Side-chain swaps in a minibinder against a DUF5615 protein

The target is a bacterial DUF5615 domain-containing protein.

Target sequence: MKFLADENVPLPSAVLLRHLGWNVRHIAEDCPSEKDSAVMKIARDEERILITFDRDYGELIFKRMLPSPAGIIYLRFEPYYPSEAGEIIAGLIETGKINFMGKFTVIRNDGHIRQRPLPV

Starting binder sequence: QELNPEAQAKERERVAMIRSIFEQLMEAVREDPSMSEEEKREELAALARVLETILERIREYLLAQQ

Predicted complex (target, then binder):
Amino acid sequence: MKFLADENVPLPSAVLLRHLGWNVRHIAEDCPSEKDSAVMKIARDEERILITFDRDYGELIFKRMLPSPAGIIYLRFEPYYPSEAGEIIAGLIETGKINFMGKFTVIRNDGHIRQRPLPV
Amino acid sequence: QELNPEAQAKERERVAMIRSIFEQLMEAVREDPSMSEEEKREELAALARVLETILERIREYLLAQQ
Repeated sequence: MKFLADENVPLPSAVLLRHLGWNVRHIAEDCPSEKDSAVMKIARDEERILITFDRDYGELIFKRMLPSPAGIIYLRFEPYYPSEAGEIIAGLIETGKINFMGKFTVIRNDGHIRQRPLPV
Repeated sequence: QELNPEAQAKERERVAMIRSIFEQLMEAVREDPSMSEEEKREELAALARVLETILERIREYLLAQQ
């Protein structure tokens, strides 16, 4: 699995995921201040799972019908510390009970996880 | 060291979120008909260890902020 961390994801979460062995790009390192559509194009072209705190990607996929990346993880909560998002995602992957590929995944502030197939 | 009341409220809210995430995963393990009882026990223990690691880091962060 390959990941792209949106600018709103704290860099320590991307660094944690890299340290655990995953291929992770972070937008702020290469392409600061990019628009959501450009970020999603990068994720699609490089076959990456996009990690984001931004609600707007659902609209881009399901209303505006832009081509899908390898997956989207929408974190619908506010992190308490910089590596928290990375720790949650790593834990979910390591349990083997969540598959992020091909899915629009929403992790809510009440802890519910919902997955919806990305359009082909 | 003890958290002040405001930090305790913040801890309770975030702990509830993280526990809810892991309860969904644990329930999926409990209901998996392809797993033996020993496999379920091992997997639930692994989930519990990951959960406790996250909860400890939340507490450490809140303690450092007060």

Every structure and outcome here is a computed prediction, and none is measured.

The first trial swaps binder Arg14 to His. In the first helix, the arginine lies against target Tyr80, forms a salt bridge with Glu84 and hydrogen bonds to the Glu78 backbone. Predicted affinity rises sharply. Histidine still touches target Tyr80 and hydrogen bonds to Glu84, so a compact ring may fit this spot more easily than a long, flexible chain. This variant becomes the parent sequence, the best design so far, on which trials are built and judged until another improves on it.

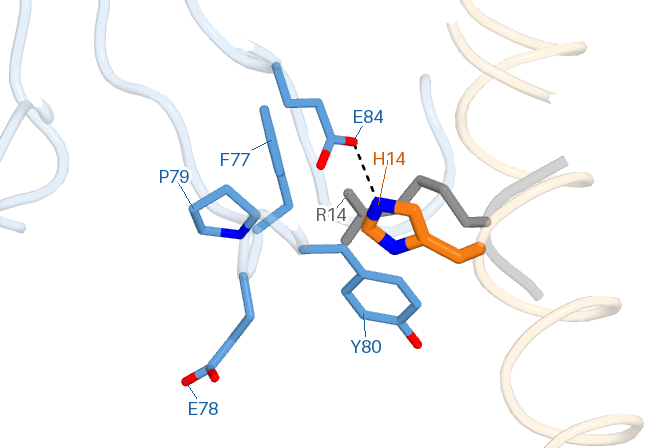
Arg14 to His near target Glu78, Tyr80 and Glu84, with the old side chain gray, the new one orange and target residues blue. These views use one predicted model apiece and draw its polar contacts as dashes; the discussion ignores those that don't recur across predictions.

Trial 2 swaps binder Ala28 to Lys, where the alanine touches target Lys97. The swap is predicted to be neutral and is not kept. Lysine also reaches target Ile98, but the added contact brings no evident benefit.

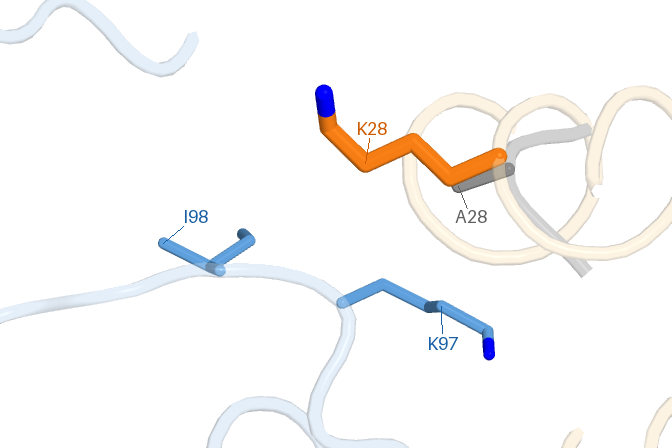
Ala28 to Lys beside target Lys97 and Ile98.

Trial 3 swaps Arg57 to Gln in the binder's second helix. The arginine rests on target Tyr81 and pairs with the charge of Glu87. This is predicted to be harmless, and the parent sequence stays. Glutamine keeps only the contact with target Tyr81, suggesting that the salt bridge is dispensable.

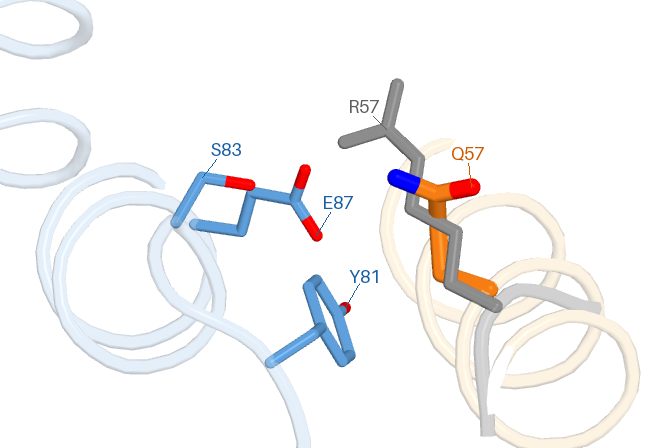
Arg57 to Gln beside target Tyr81, Ser83 and Glu87.

Trial 4 combines Gln24 to Asp with Arg57 to Leu. Binder Gln24 hydrogen bonds to the target backbone at Gly111 and Ile113, while binder Arg57 meets target Tyr81 and Glu87. The variant is a far poorer predicted binder. It cannot be placed reliably on the target, so its contacts are unknown. Aspartate is shorter than glutamine and cannot donate a side-chain hydrogen bond, which may matter, but the leucine could also contribute.

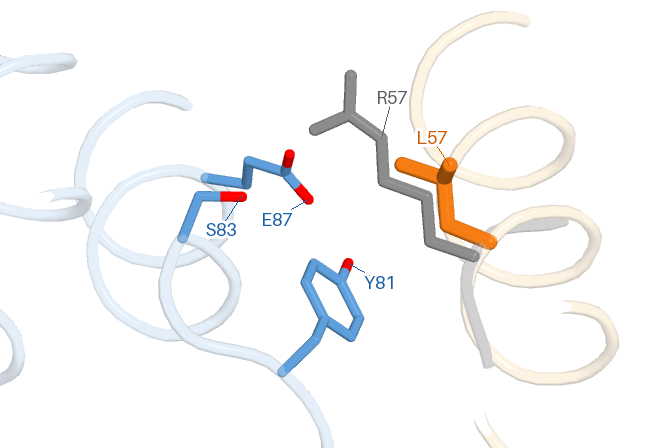
Arg57 to Leu near target Tyr81 and Glu87, with the variant laid onto the parent's pose.

In trial 5 the swaps are Tyr61 to Leu and Leu62 to Ala, at two binder positions that lean on target Tyr80. Predicted affinity falls steeply. The new leucine reaches target Tyr80 and Tyr81, but the alanine only grazes Tyr80. Thinner packing around that ring is a plausible cause.

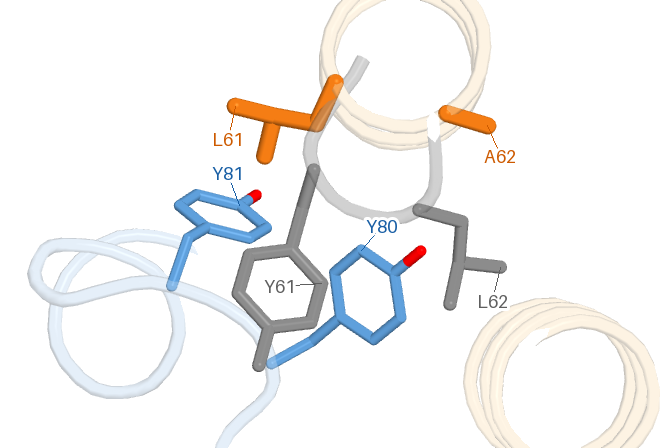
Tyr61 to Leu and Leu62 to Ala beside target Tyr80 and Tyr81.

Trial 6 pairs Arg57 to Tyr with Leu62 to Ile. The binder's arginine contacts target Tyr81 and Glu87, and its leucine contacts target Tyr80. Together the swaps are predicted to be strongly deleterious. Both new residues keep those neighbors, although the salt bridge goes. Since glutamine gave up that bridge harmlessly, altered shape at either position seems a likelier explanation.

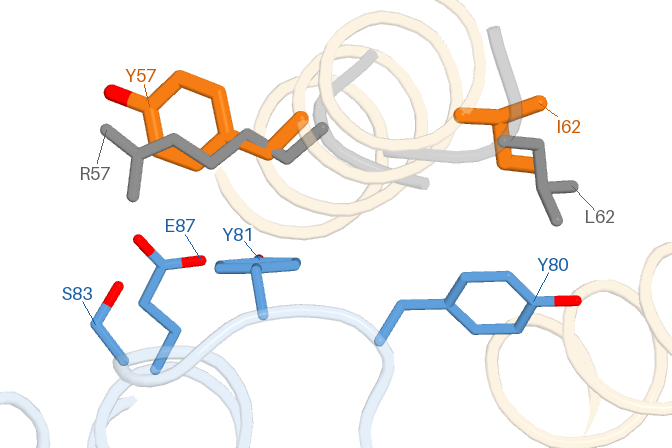
Arg57 to Tyr and Leu62 to Ile near target Tyr80, Tyr81 and Glu87.

Trial 7 swaps binder Ala28 to Glu, replacing the methyl group next to target Lys97. This design is expected to be a much weaker binder. Glutamate finds no lasting partner, and the binder shifts on the target. The contacts do not explain why, but a nearby opposite charge clearly does not guarantee a salt bridge.

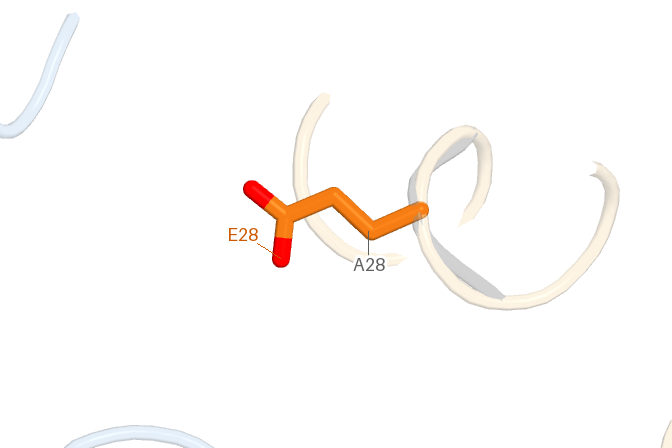
Ala28 to Glu, with the parent binder laid onto the new pose.

Trial 8 makes the binder swaps Met35 to Gln and Glu43 to Tyr. The methionine, in the loop between the helices, brushes target Lys97, and the glutamate hydrogen bonds to the backbone of target Thr95. Predicted affinity is about unchanged, and neither swap is kept. Glutamine bonds to target Lys97 while tyrosine lies against Thr95, so gains and losses may cancel.

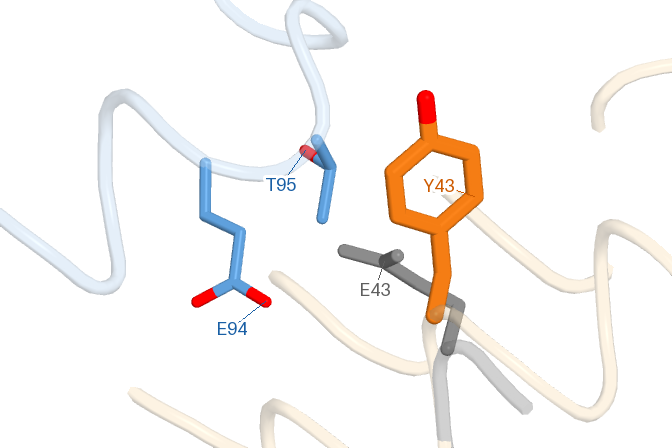
Glu43 to Tyr beside target Glu94 and Thr95.

Trial 9 joins Val29 to Ile with Arg57 to Val. Binder Val29 touches target Thr95 and Lys97, and binder Arg57 touches target Tyr81 and Glu87. The pair is predicted to be harmful. Isoleucine retains only target Lys97, and the new valine only Tyr81. The lost packing may be responsible, as may valine's low preference for helices.

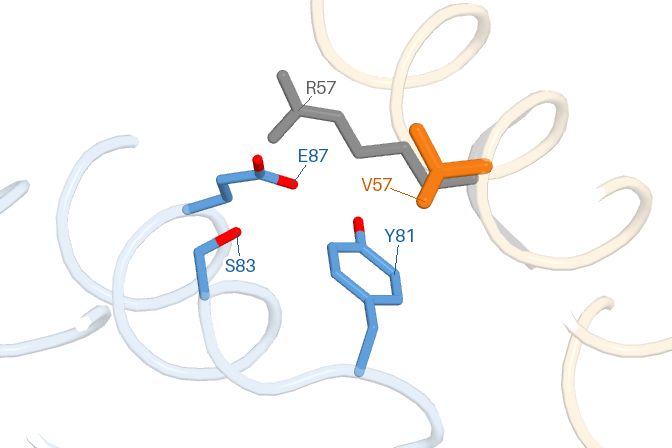
Arg57 to Val near target Tyr81, Ser83 and Glu87.

Trial 10 swaps binder Asp32 to Gln and Arg57 to Leu. The old residues form salt bridges with target Lys97 and Glu87, respectively. Predicted affinity falls a long way. Glutamine makes no consistent contact, while leucine still touches target Glu87. Given trial 3, the bridge to target Lys97 may be the greater loss, though the leucine, also present in trial 4, remains a suspect.

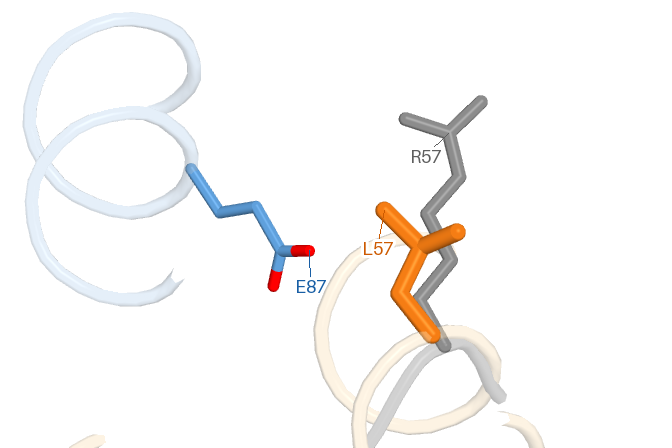
Arg57 to Leu beside target Glu87, with the parent binder laid onto the new pose.

Trial 11 brings Ile18 to Asn and Leu25 to Trp. Binder Ile18 sits on target Ile88, and binder Leu25 nestles among target Leu92, Thr95 and Ile98. The result is a much poorer predicted binder. Asparagine adds a hydrogen bond to target Glu84, and tryptophan spans Leu92, Lys97, Ile98 and Ile113. A polar amide on a nonpolar surface, or the bulk of the ring, may outweigh those additions.

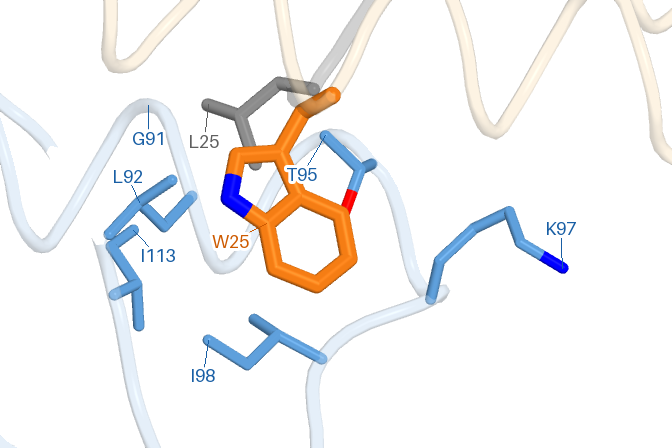
Leu25 to Trp among target Leu92, Lys97, Ile98 and Ile113.

Trial 12 swaps binder Met17 to Gln and Ile58 to Thr. The methionine lies against target Phe77, Asn109 and Asp110, and the isoleucine against target Tyr80. The combination is predicted to be very harmful. Glutamine bonds to the backbone of target Asn109 but leaves Phe77, while threonine only skims target Tyr81. Either loss of nonpolar contact could be responsible.

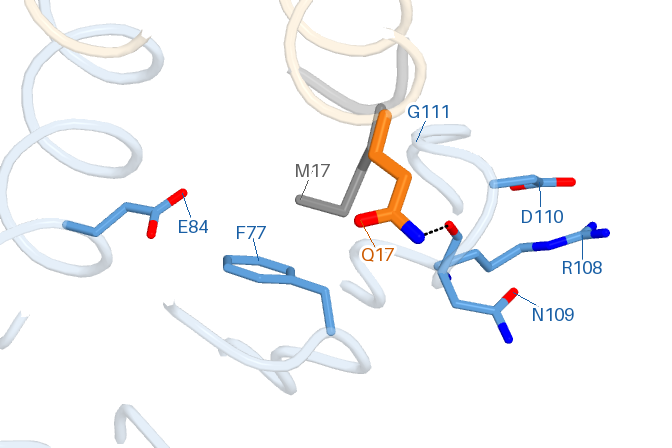
Met17 to Gln near target Phe77, Asn109 and Asp110.

Trial 13 swaps binder Ile21 to Asn, where the isoleucine fits against target Ile88, Ile107 and Gly111. Predicted affinity falls drastically. No dependable bound arrangement emerges. This hydrophobic patch probably needs a nonpolar partner, since burying an amide without satisfying its hydrogen bonds is costly.

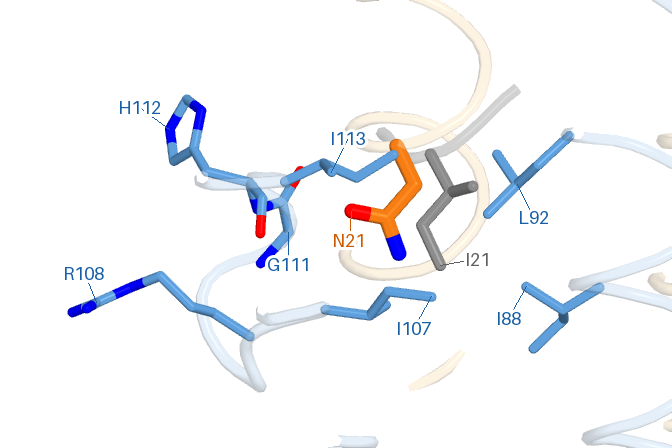
Ile21 to Asn among target Ile88, Leu92, Ile107 and Gly111.

Trial 14 combines Leu25 to Asn with Ile54 to Phe. Binder Leu25 contacts target Leu92, Thr95 and Ile98, and binder Ile54 contacts target Glu87. The variant is expected to be a weaker binder. Asparagine hydrogen bonds to target Thr95 and the Leu92 backbone, and phenylalanine covers Glu87 and Ile88. Binder Ile21 and Phe22 also gain contact with target Leu92. Stripping water from the amide or accommodating the ring may cost more than these contacts return.

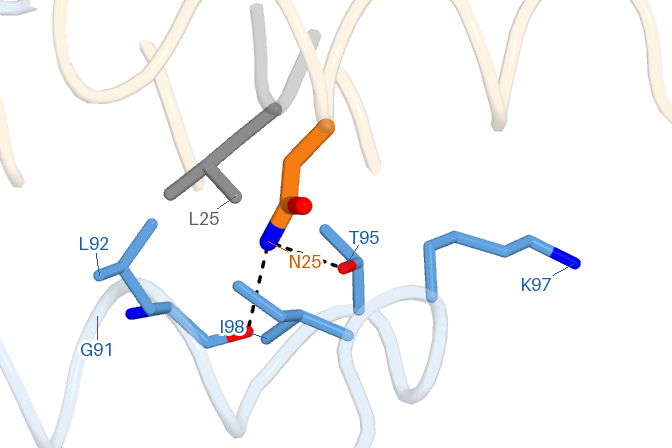
Leu25 to Asn near target Leu92, Thr95 and Ile98.

Trial 15 swaps binder Ile58 to Trp, at a position resting on target Tyr80. The swap is predicted to be highly deleterious. Tryptophan touches both target Tyr80 and Tyr81, but the binder's first helix loses contacts with target Asp110, Gly111 and Ile113. The large ring may lever the binder away from that stretch.

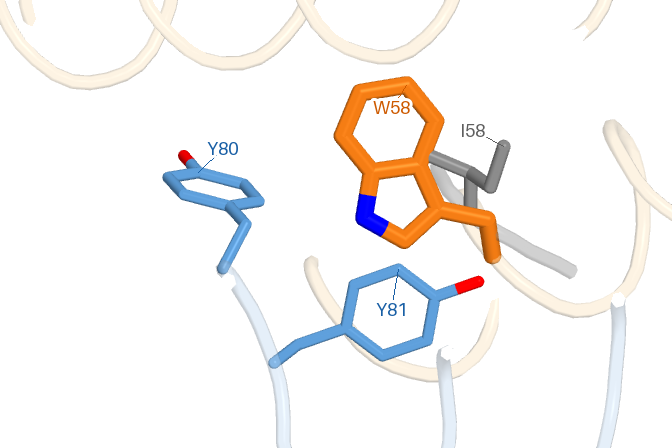
Ile58 to Trp beside target Tyr80 and Tyr81, with the parent binder laid onto the new pose.

Trial 16 swaps binder His14 to Arg and Ser20 to Lys. The histidine meets target Tyr80 and Glu84, while the serine bonds to the backbone of target Asp110 and touches Gly111. The pair is predicted to be neutral, so the parent sequence stands. Arginine regains its bonds to target Glu78 and Glu84, and lysine lies along Gly111 and His112. In light of the first trial, lysine may be offsetting a cost of arginine, but it is not tested alone.

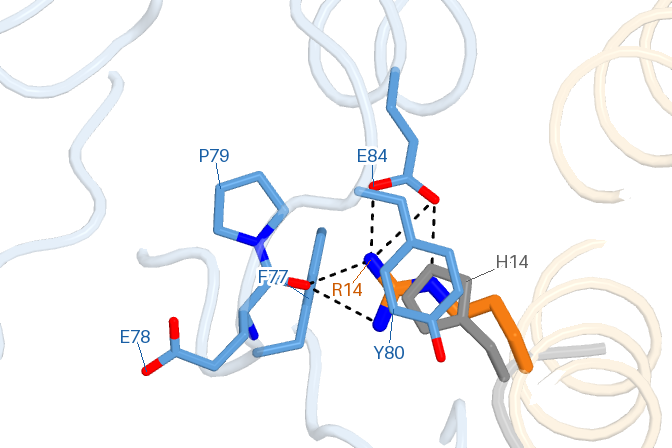
His14 to Arg near target Phe77, Glu78, Tyr80 and Glu84.

Trial 17 makes the binder swap Met17 to Gln alone, at the contact with target Phe77, Asn109 and Asp110. Predicted affinity falls sharply. Glutamine again bonds to the backbone of target Asn109 and loses Phe77 and Asp110. The hydrogen bond apparently cannot replace methionine's packing, and this swap would suffice to explain trial 12.

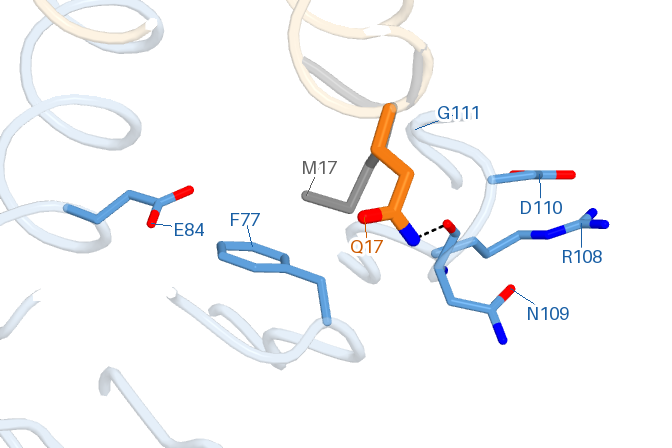
Met17 to Gln beside target Phe77, Asn109 and Asp110.

Trial 18 pairs Leu25 to Pro with Arg57 to His. Binder Leu25 touches target Leu92, Thr95 and Ile98, and binder Arg57 touches target Tyr81 and bridges to Glu87. The variant is a better predicted binder and becomes the parent sequence. Proline contacts only target Thr95, while histidine rests on Tyr81 and hydrogen bonds to Glu87. Binder Ile21 and Phe22 reach target Leu92, and a backbone hydrogen bond from binder Ile21 to target Gly111 replaces the bond made by binder Gln24. Proline usually disrupts helices, but here it may let the helix settle differently. Similar shifts accompanied the decline in trial 14, however, so they are not a full explanation, and neither swap can take sole credit.

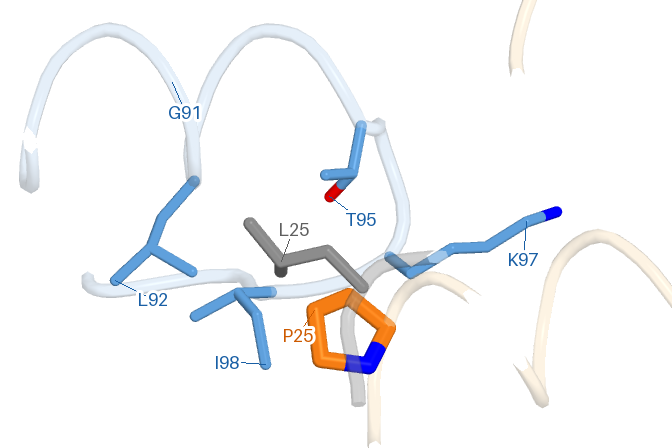
Leu25 to Pro near target Leu92, Thr95 and Ile98.

Trial 19 swaps binder Leu62 to Ile, where the leucine leans on target Tyr80. The swap is predicted to be deleterious and is dropped. Isoleucine touches the same ring, so the contacts offer no clear reason. Branching close to the backbone may suit this helix less well.

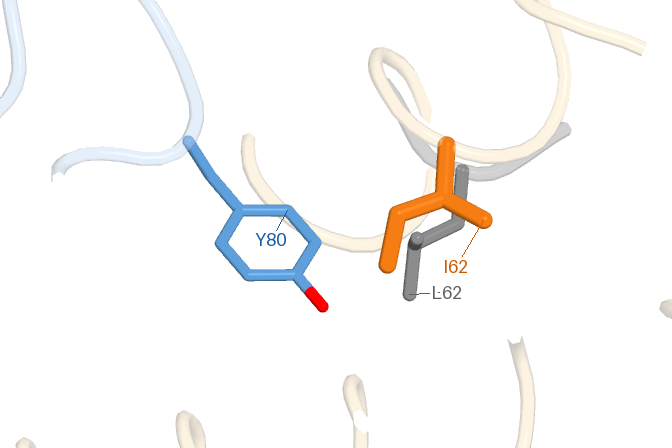
Leu62 to Ile beside target Tyr80.

The best design overall carries Arg14 to His, Leu25 to Pro and Arg57 to His. It is expected to be a much stronger binder than the starting design, and its interface is modelled with confidence.

Final binder sequence: QELNPEAQAKEREHVAMIRSIFEQPMEAVREDPSMSEEEKREELAALARVLETILEHIREYLLAQQ

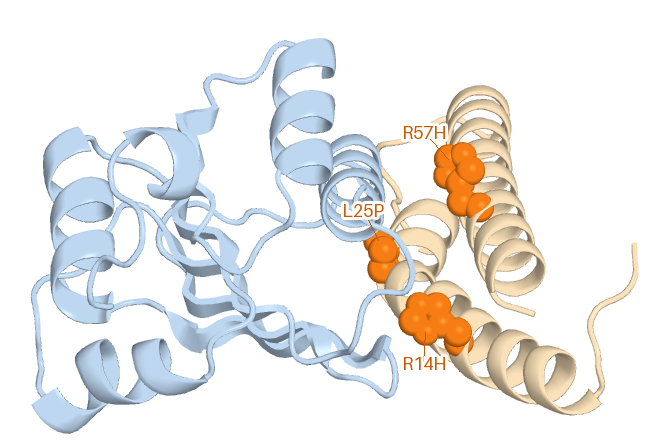
The final complex, with the target pale blue, the binder pale orange and side chains that differ from the start as orange spheres.

The predictions favor a binder whose first helix offers nonpolar side chains to the target. The clearest cases are binder Met17 on target Phe77, and binder Ile21 among target Ile88, Leu92 and Ile107, with binder Ile18 and Phe22 extending the patch. At binder position 14 they favor histidine, facing target Tyr80 and Glu84. Binder Pro25 and His57 are supported as a pair, and position 57 does not appear to need a salt bridge.

Around target Tyr80, the predictions favor keeping binder Ile58, Tyr61 and Leu62, where size and shape seem to matter. Near target Lys97, they accept alanine or lysine at binder position 28 and, less certainly, favor keeping binder Asp32. The swaps to avoid in the binder are polar amides at 17 or 21, glutamate at 28, tryptophan at 58 and isoleucine at 62. On this surface, an extra hydrogen bond or a larger side chain is often predicted to cost more than it gains when it disturbs existing packing.